Scientist: The target is U2 small nuclear ribonucleoprotein B from Giardia intestinalis, and the binder is a nanobody.
Target sequence: MNMLERNGTILFSEIDDRLTSQQIREALFVACSSFGPVLRVSSNRKALRGKAFVVFLCFPDAVACAARLHGTSFLSASLNAQIV
Starting nanobody: QVQLVESGGGLVQAGGSLRLSCAASGRTSSINAVGWFRQAQGKEREFVATINIETGRTYYTNSVKGRFTISRDDATNTVYLQMNSLKPEDTAIYYCAALTARRPPGSRTPTYGLYWGQGTQVTVSS

A model of the two together, with the target as the first chain:
Amino acid sequence: MNMLERNGTILFSEIDDRLTSQQIREALFVACSSFGPVLRVSSNRKALRGKAFVVFLCFPDAVACAARLHGTSFLSASLNAQIV
Amino acid sequence: QVQLVESGGGLVQAGGSLRLSCAASGRTSSINAVGWFRQAQGKEREFVATINIETGRTYYTNSVKGRFTISRDDATNTVYLQMNSLKPEDTAIYYCAALTARRPPGSRTPTYGLYWGQGTQVTVSS
Repeated sequence: MNMLERNGTILFSEIDDRLTSQQIREALFVACSSFGPVLRVSSNRKALRGKAFVVFLCFPDAVACAARLHGTSFLSASLNAQIV
Repeated sequence: QVQLVESGGGLVQAGGSLRLSCAASGRTSSINAVGWFRQAQGKEREFVATINIETGRTYYTNSVKGRFTISRDDATNTVYLQMNSLKPEDTAIYYCAALTARRPPGSRTPTYGLYWGQGTQVTVSS
């Protein structure tokens, strides 16, 4: 199976509760887009409190991004990043 | 620790071109990525383009692909947004943002920061 034919989705969690949805989306667009094309960033203060989804065009780029950002202080005391 | 200043905005007719500049100063060696955002009156600020400083990889939102080009000049610590074939819907305040990363001594985990410029107005008349 060609991995480049599949999207990759990261669930970020443990995001600082004081950040607005706009702040979260903007920061994730800058950081995640540096790994590859990002199709969408989803954040919601109620349904996704402390969480956000990032959808990459290419699955390998999502894997690289999650590996780099997981456990860092980005947007969080300790950001959780997992492929879903 | 990083300061960003946008310039190059102005009034232009539809179909015209502008080049925006994002000049960085301060701890510029810590900059990992630079992005452009824009905010039209009454709307939320939206992503436009980004460049990875280490790799040179670029990405654009769909509405600007083929019309806008992000690039950089390492010698002057400046990132550019070349905007061609401008449309009235491109009218907005354009902001640059820099993602920084530093690894504190004794830490395996990098510390990230996100810094914004003040913005530059782009107005495209029909």
The structures we discuss are computer models, and every gain or loss in binding is likewise a prediction, not a measurement. Round one puts a replacement in CDR1, G to P at position 35, counting straight along the chain. What does G35 do at the interface, and what follows?

Colleague: G35 makes no lasting contact with the target. With proline there, the modelled interface deteriorates, so the starting design remains the template. P35 does reach the target's V30, but elsewhere the binder's F37 loses its contact with the target's E26, and Y59 loses both its contact and its hydrogen bond with V38. Proline is bulkier and stiffer than glycine, which may be what disturbs these neighbours.

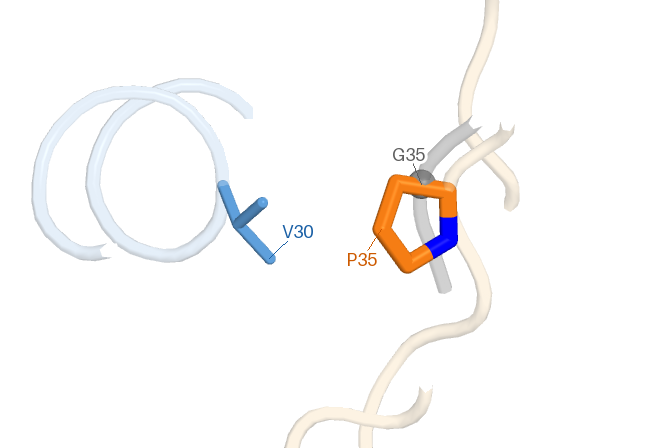
Close-up of G to P at position 35, with the old side chain in gray, the new one in orange and the target's V30 in blue. Each close-up shows one of several predicted models, with close polar atoms joined by dashes; the text goes by what most predictions agree on, which may be fewer bonds.

Scientist: Round two moves to CDR2, with Y to N at position 59. What is the tyrosine doing?

Colleague: Y59 lies against the target's P37 and V38, and its side chain hydrogen-bonds to the backbone of V38. Predicted affinity rises with asparagine, which joins the template. N59 now sits against S33, G36 and P37, with a side-chain hydrogen bond to the backbone of S33. A small polar side chain probably suits this stretch of serine, glycine and exposed backbone better than a large ring.

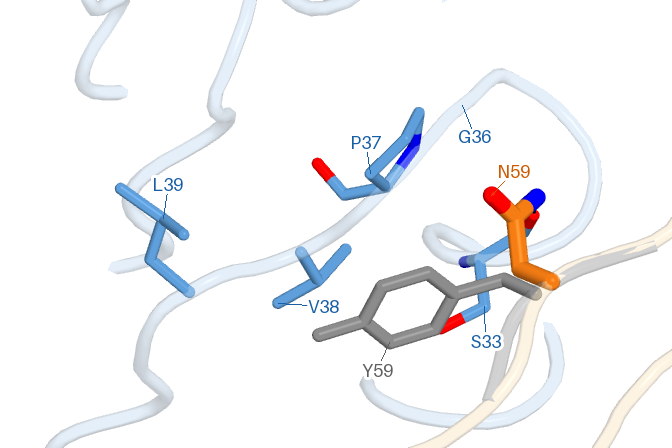
Close-up of Y to N at position 59, with the target's S33, G36, P37, V38 and L39.

Scientist: Next is CDR3, L to H at position 99. What does the leucine touch?

Colleague: It rests on the target's A31 and F74. Histidine is expected to reduce affinity severely, and the template stays as it was. The contacts alone don't explain the size of that drop: H99 still meets A31 and F74 and adds V30, while T50 gains a hydrogen bond to S33. The one loss is P110's contact with T72. A likely factor is polarity, since histidine is a poor match for such nonpolar neighbours.

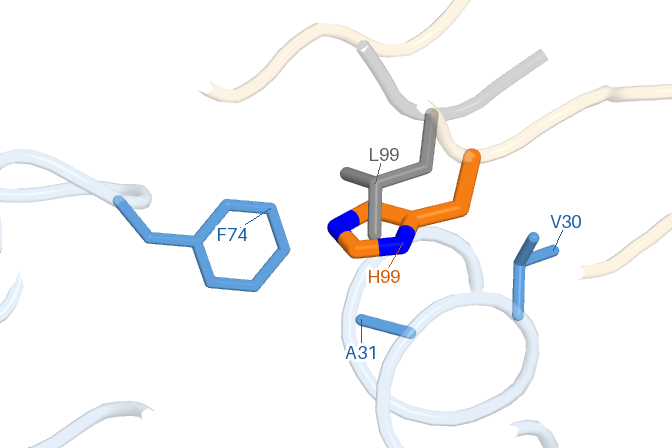
Close-up of L to H at position 99, with the target's V30, A31 and F74.

Scientist: Round four has two replacements, N to V at position 32 in CDR1 and N to Y at position 59, which restores the original tyrosine. What is at stake?

Colleague: N32 only brushes the target's R68, whereas N59 has its hydrogen bond to the backbone of S33 and contacts with S33, G36 and P37. The pair is predicted to bind less well, so neither is kept. V32 touches nothing lasting. Y59 keeps the three contacts but not the hydrogen bond, and a new salt bridge between the binder's E54 and the target's R68 doesn't make up the difference. The lost hydrogen bond may matter, and round two also favored asparagine over tyrosine, but the share due to V32 is unknown.

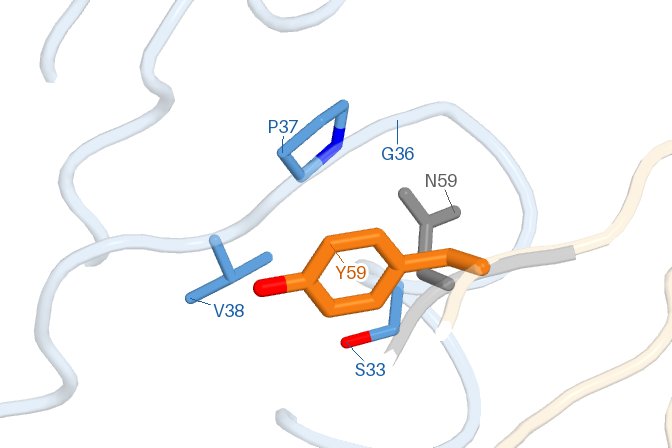
Close-up of N to Y at position 59, with the target's S33, G36, P37 and V38.

Scientist: Another pair: A to G at position 33 in CDR1 and P to A at position 110 in CDR3. What do the old residues contribute?

Colleague: A33 lightly meets the target's V30 and S34, and P110 sits firmly against T72. Predicted affinity falls with both changed, and the template holds. G33 keeps only a faint contact with S34, and A110 only a faint one with S73. Both new side chains are smaller, so lost contact surface is a reasonable guess, though the two effects can't be separated.

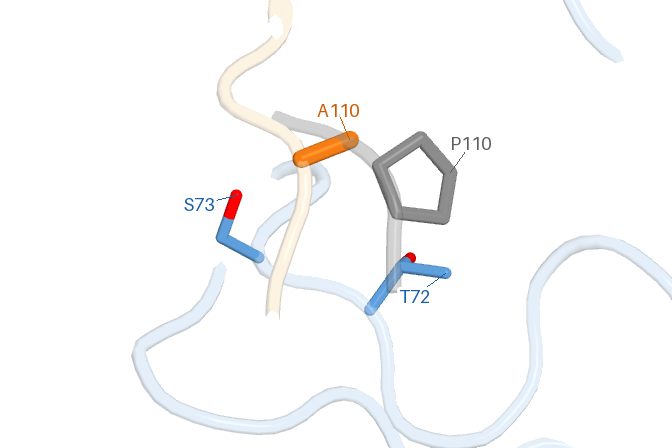
Close-up of P to A at position 110, with the target's T72 and S73.

Scientist: Back to position 35, this time G to F. Does the glycine touch anything in the current template?

Colleague: Just a slight contact with the target's V30. Phenylalanine is expected to cost a great deal of affinity, and it is rejected. The model no longer places the binder with any confidence, so there are no new contacts to interpret. Together with the proline result, this suggests that position 35 has little room for a side chain.

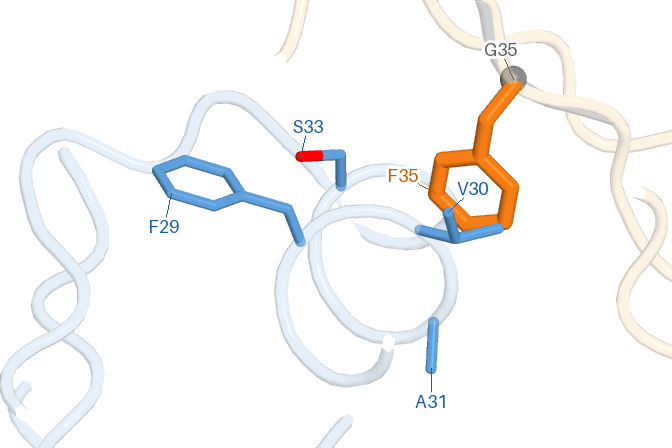
Close-up of G to F at position 35, the variant laid onto the earlier design's pose, with the target's F29, V30, A31 and S33.

Scientist: And N to L at position 59?

Colleague: N59 is still hydrogen-bonded to the backbone of S33 and in contact with S33, G36 and P37. With leucine, the modelled interface deteriorates sharply, and asparagine stays in the template. Here too the binder's placement becomes unreliable. Leucine is close to asparagine in size but its side chain cannot hydrogen-bond, so the missing polarity is the likely problem.

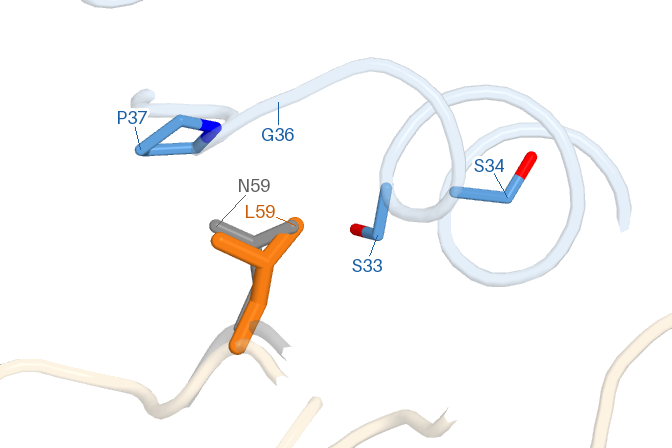
Close-up of N to L at position 59, with the target's S33, S34, G36 and P37.

Scientist: Now L to R at position 114, late in CDR3. What surrounds that leucine?

Colleague: The target's A27 and V30, both nonpolar. Arginine is predicted to weaken binding drastically, so L114 remains. No trustworthy placement comes out of the model. A charged side chain probably pays a high price for being pushed against nonpolar residues.

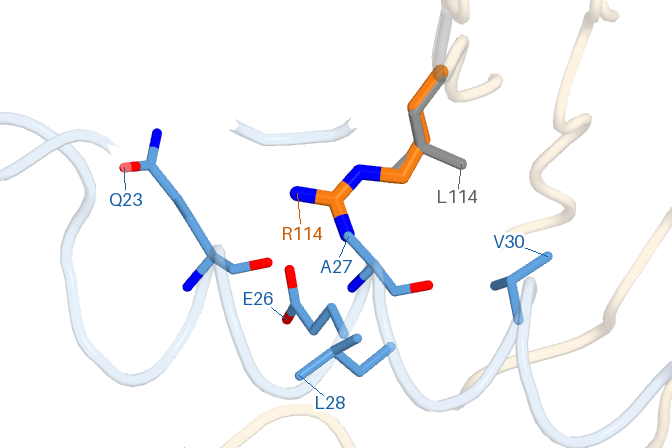
Close-up of L to R at position 114, the variant laid onto the earlier design's pose, with the target's Q23, E26, A27, L28 and V30.

Scientist: The next round pairs T to K at position 111 with Y to E at position 112, side by side in CDR3. What would be given up?

Colleague: T111 offers only a light touch on the target's S73, but Y112 lies against L69, T72 and F74. Even so, predicted affinity rises, and both replacements enter the template. The binder shifts on the target. K111 now comes near D16, L19, S73, L75 and S76, and E112 lightly meets L19 and Q23. In CDR2, T50 gains a hydrogen bond to the backbone of V30 and a contact with S34, and N52 gains a hydrogen bond to S34. Lysine's positive charge near D16 may help, but the pair doesn't show which replacement matters more.

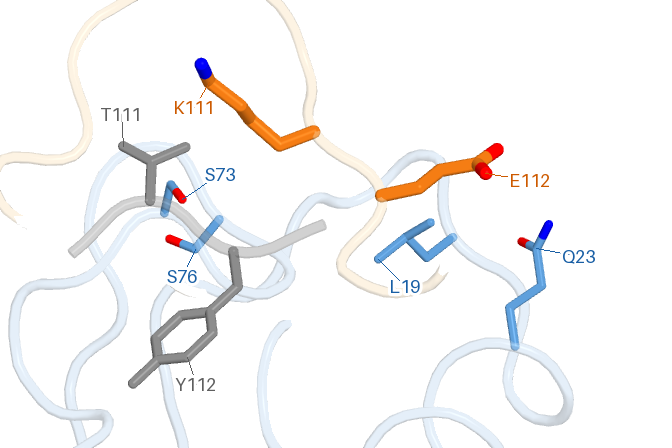
Close-up of Y to E at position 112 and T to K at position 111, the old binder laid onto the new pose, with the target's L19, Q23, S73 and S76.

Scientist: With that template, P to I at position 110. What does the proline meet now?

Colleague: Only glancing contacts with the target's D16 and R18. Isoleucine is expected to reduce affinity strongly, and P110 stays. I110 has equally faint contacts with R68 and S73, and the binder shifts again. E112 moves against T72 and F74, while T50 and N52 lose the contacts they gained in the previous round. Those losses may account for much of the drop; why isoleucine triggers them isn't clear from the contacts.

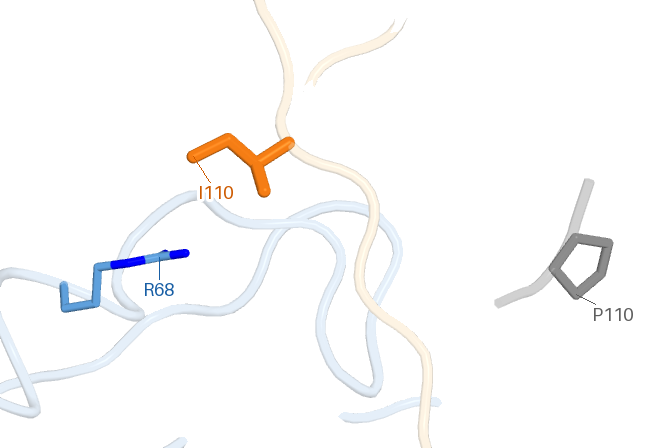
Close-up of P to I at position 110, the old binder laid onto the new pose, with the target's R68.

Scientist: Two in CDR1 next: N to P at position 32 and V to T at position 34.

Colleague: N32 grazes the target's R68, and V34 grazes V30. The modelled interface deteriorates with the pair, so the template is unchanged. P32 still grazes R68, but T34 touches nothing lasting. The binder shifts: S30 gains a backbone hydrogen bond to R68, and I31 settles against F35 and R68, while F47 loses S33 and T50 loses its links to V30 and S34. The CDR2 losses seem to outweigh the CDR1 gains, but the blame can't be divided between the two replacements.

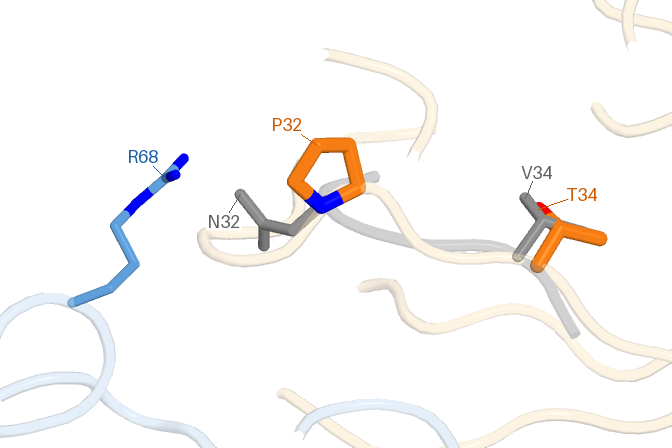
Close-up of N to P at position 32 and V to T at position 34, with the target's R68.

Scientist: What about K to R at position 111?

Colleague: K111 has light contacts with D16, L19, S73, L75 and S76 of the target. Predicted affinity hardly moves, and lysine is kept. R111 meets the same five residues just as lightly. Both side chains are long and positively charged, which probably explains why they are interchangeable here.

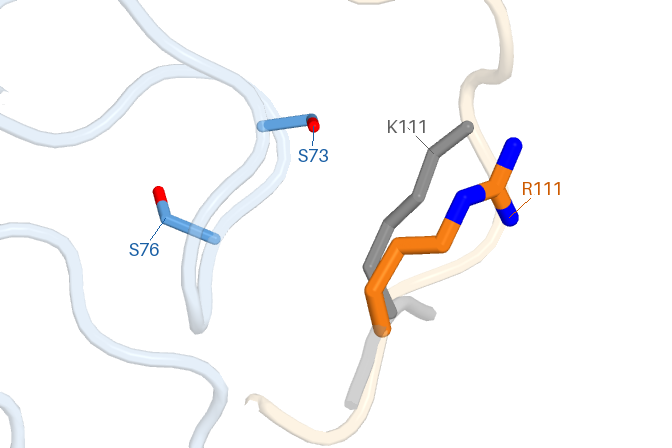
Close-up of K to R at position 111, with the target's S73 and S76.

Scientist: Then G to L at position 113, also in CDR3. Does the glycine do much?

Colleague: It makes slight contact with the target's F74 and L75. Leucine is predicted to cut affinity heavily, and glycine stays. L113 keeps only a slight contact with L75. P110 moves against L75, but T50 loses S34, N52 loses its hydrogen bond to S34, and N59 loses its contact with S33. The added bulk may be pushing CDR2 out of place.

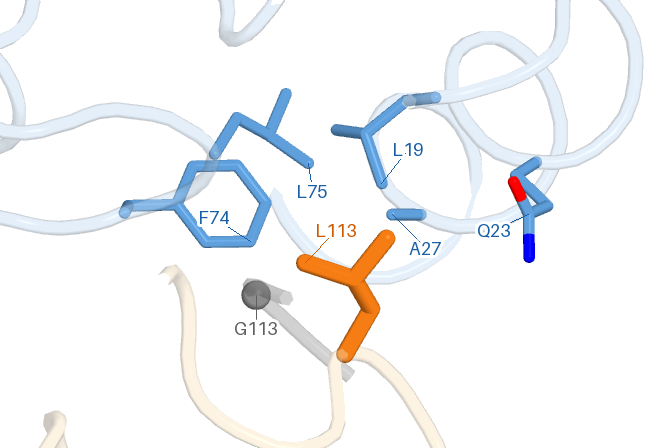
Close-up of G to L at position 113, with the target's L19, Q23, A27, F74 and L75.

Scientist: Position 99 again, now L to A. Is the leucine still where it was?

Colleague: Yes, against the target's A31 and F74. Alanine is expected to enhance affinity, so it becomes part of the template. A99 keeps F74 and gives up A31. Around it, A33 now sits against V30, E54 against R68 and R102 against S73, although A101 loses a backbone hydrogen bond to R68. A smaller side chain that is still nonpolar may let its neighbours settle closer.

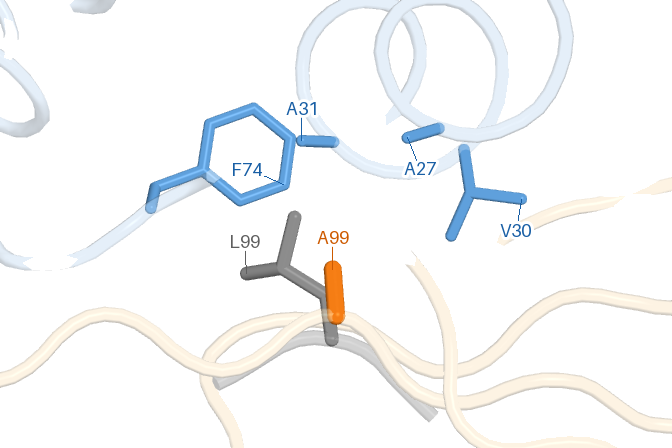
Close-up of L to A at position 99, with the target's A27, V30, A31 and F74.

Scientist: Position 112 returns too, with E to F.

Colleague: E112 only skims the target's L19 and Q23. Phenylalanine makes the modelled interface much worse, and glutamate is retained. Yet F112 itself gains contacts, with R68, L69, T72 and F74. The binder shifts: E44 pairs with R25, R45 meets E26 and P110 meets T72, but A33 loses V30, and T50 loses S34 and its hydrogen bond to the backbone of V30. The large aromatic ring probably favors a placement that sacrifices the CDR2 contacts.

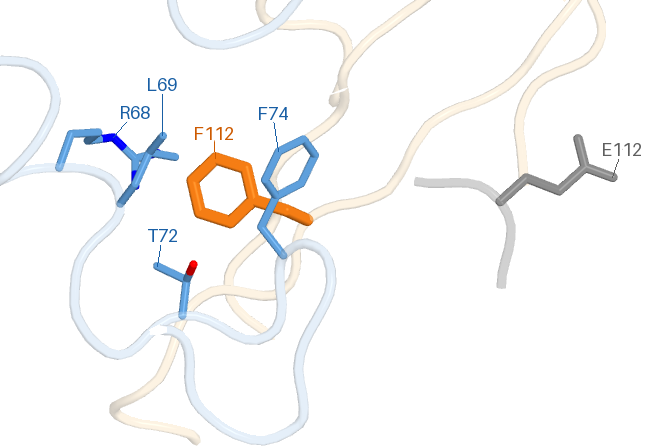
Close-up of E to F at position 112, the old binder laid onto the new pose, with the target's R68, L69, T72 and F74.

Scientist: And R to Y at position 57 in CDR2, together with A to N at position 101 in CDR3?

Colleague: R57 forms a salt bridge with the target's D61, hydrogen-bonds to the backbone of F35 and lies against F35. A101 rests on T72. Predicted affinity falls steeply with both changed, and neither is adopted. Y57 sits against G36 and P37, N101 against L69, and A99 gains A31, but T50 loses V30, S33 and S34. Tyrosine can't replace arginine's charge beside D61, a likely part of the loss, though N101 may contribute.

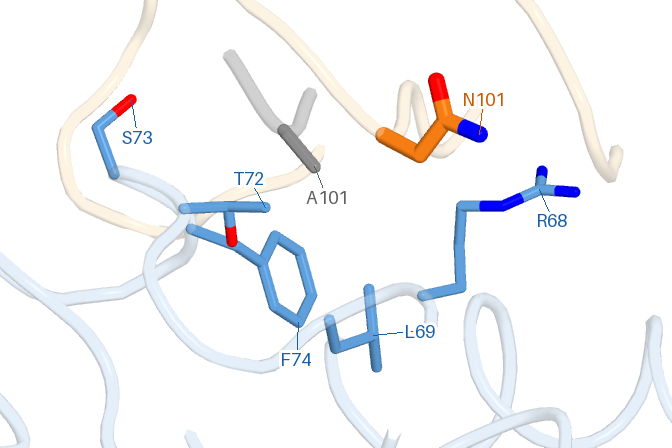
Close-up of A to N at position 101, with the target's R68, L69, T72, S73 and F74.

Scientist: So which design is best overall?

Colleague: The one with A99, which also carries N59, K111 and E112. It is predicted to bind far better than the starting nanobody.
Best design: QVQLVESGGGLVQAGGSLRLSCAASGRTSSINAVGWFRQAQGKEREFVATINIETGRTNYTNSVKGRFTISRDDATNTVYLQMNSLKPEDTAIYYCAAATARRPPGSRTPKEGLYWGQGTQVTVSS

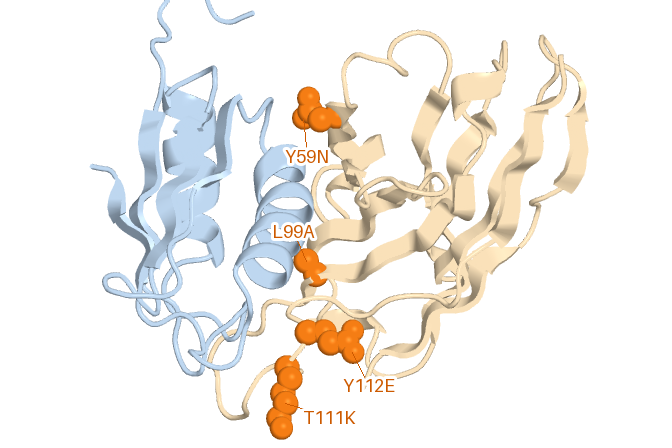
The whole final complex, with the target in pale blue, the binder in pale orange and the side chains that differ from the start as orange spheres.

Scientist: What does this target want from a binder?

Colleague: The predictions favor these choices. In CDR2, position 59 wants a small polar side chain: asparagine does better than tyrosine or leucine. T50 and N52 should keep their hold on V30, S33 and S34, since that hold weakens in several of the losing rounds. Arginine at 57 looks valuable opposite D61, though it was only changed alongside A101.

In CDR3, keep leucine at 114 against A27 and V30, and avoid charge there. Position 99 favors small and nonpolar. A long positive side chain suits 111, and glutamate suits 112 better than phenylalanine, but the original gain came from changing both together. Keep proline at 110, where isoleucine fares badly and alanine was tested only in a pair.

Avoid bulk at glycines 35 and 113. The framework residues F37, R45 and F47 also meet the helix around E26, F29, V30 and S33, but they were never varied, so their importance is inferred from contacts alone.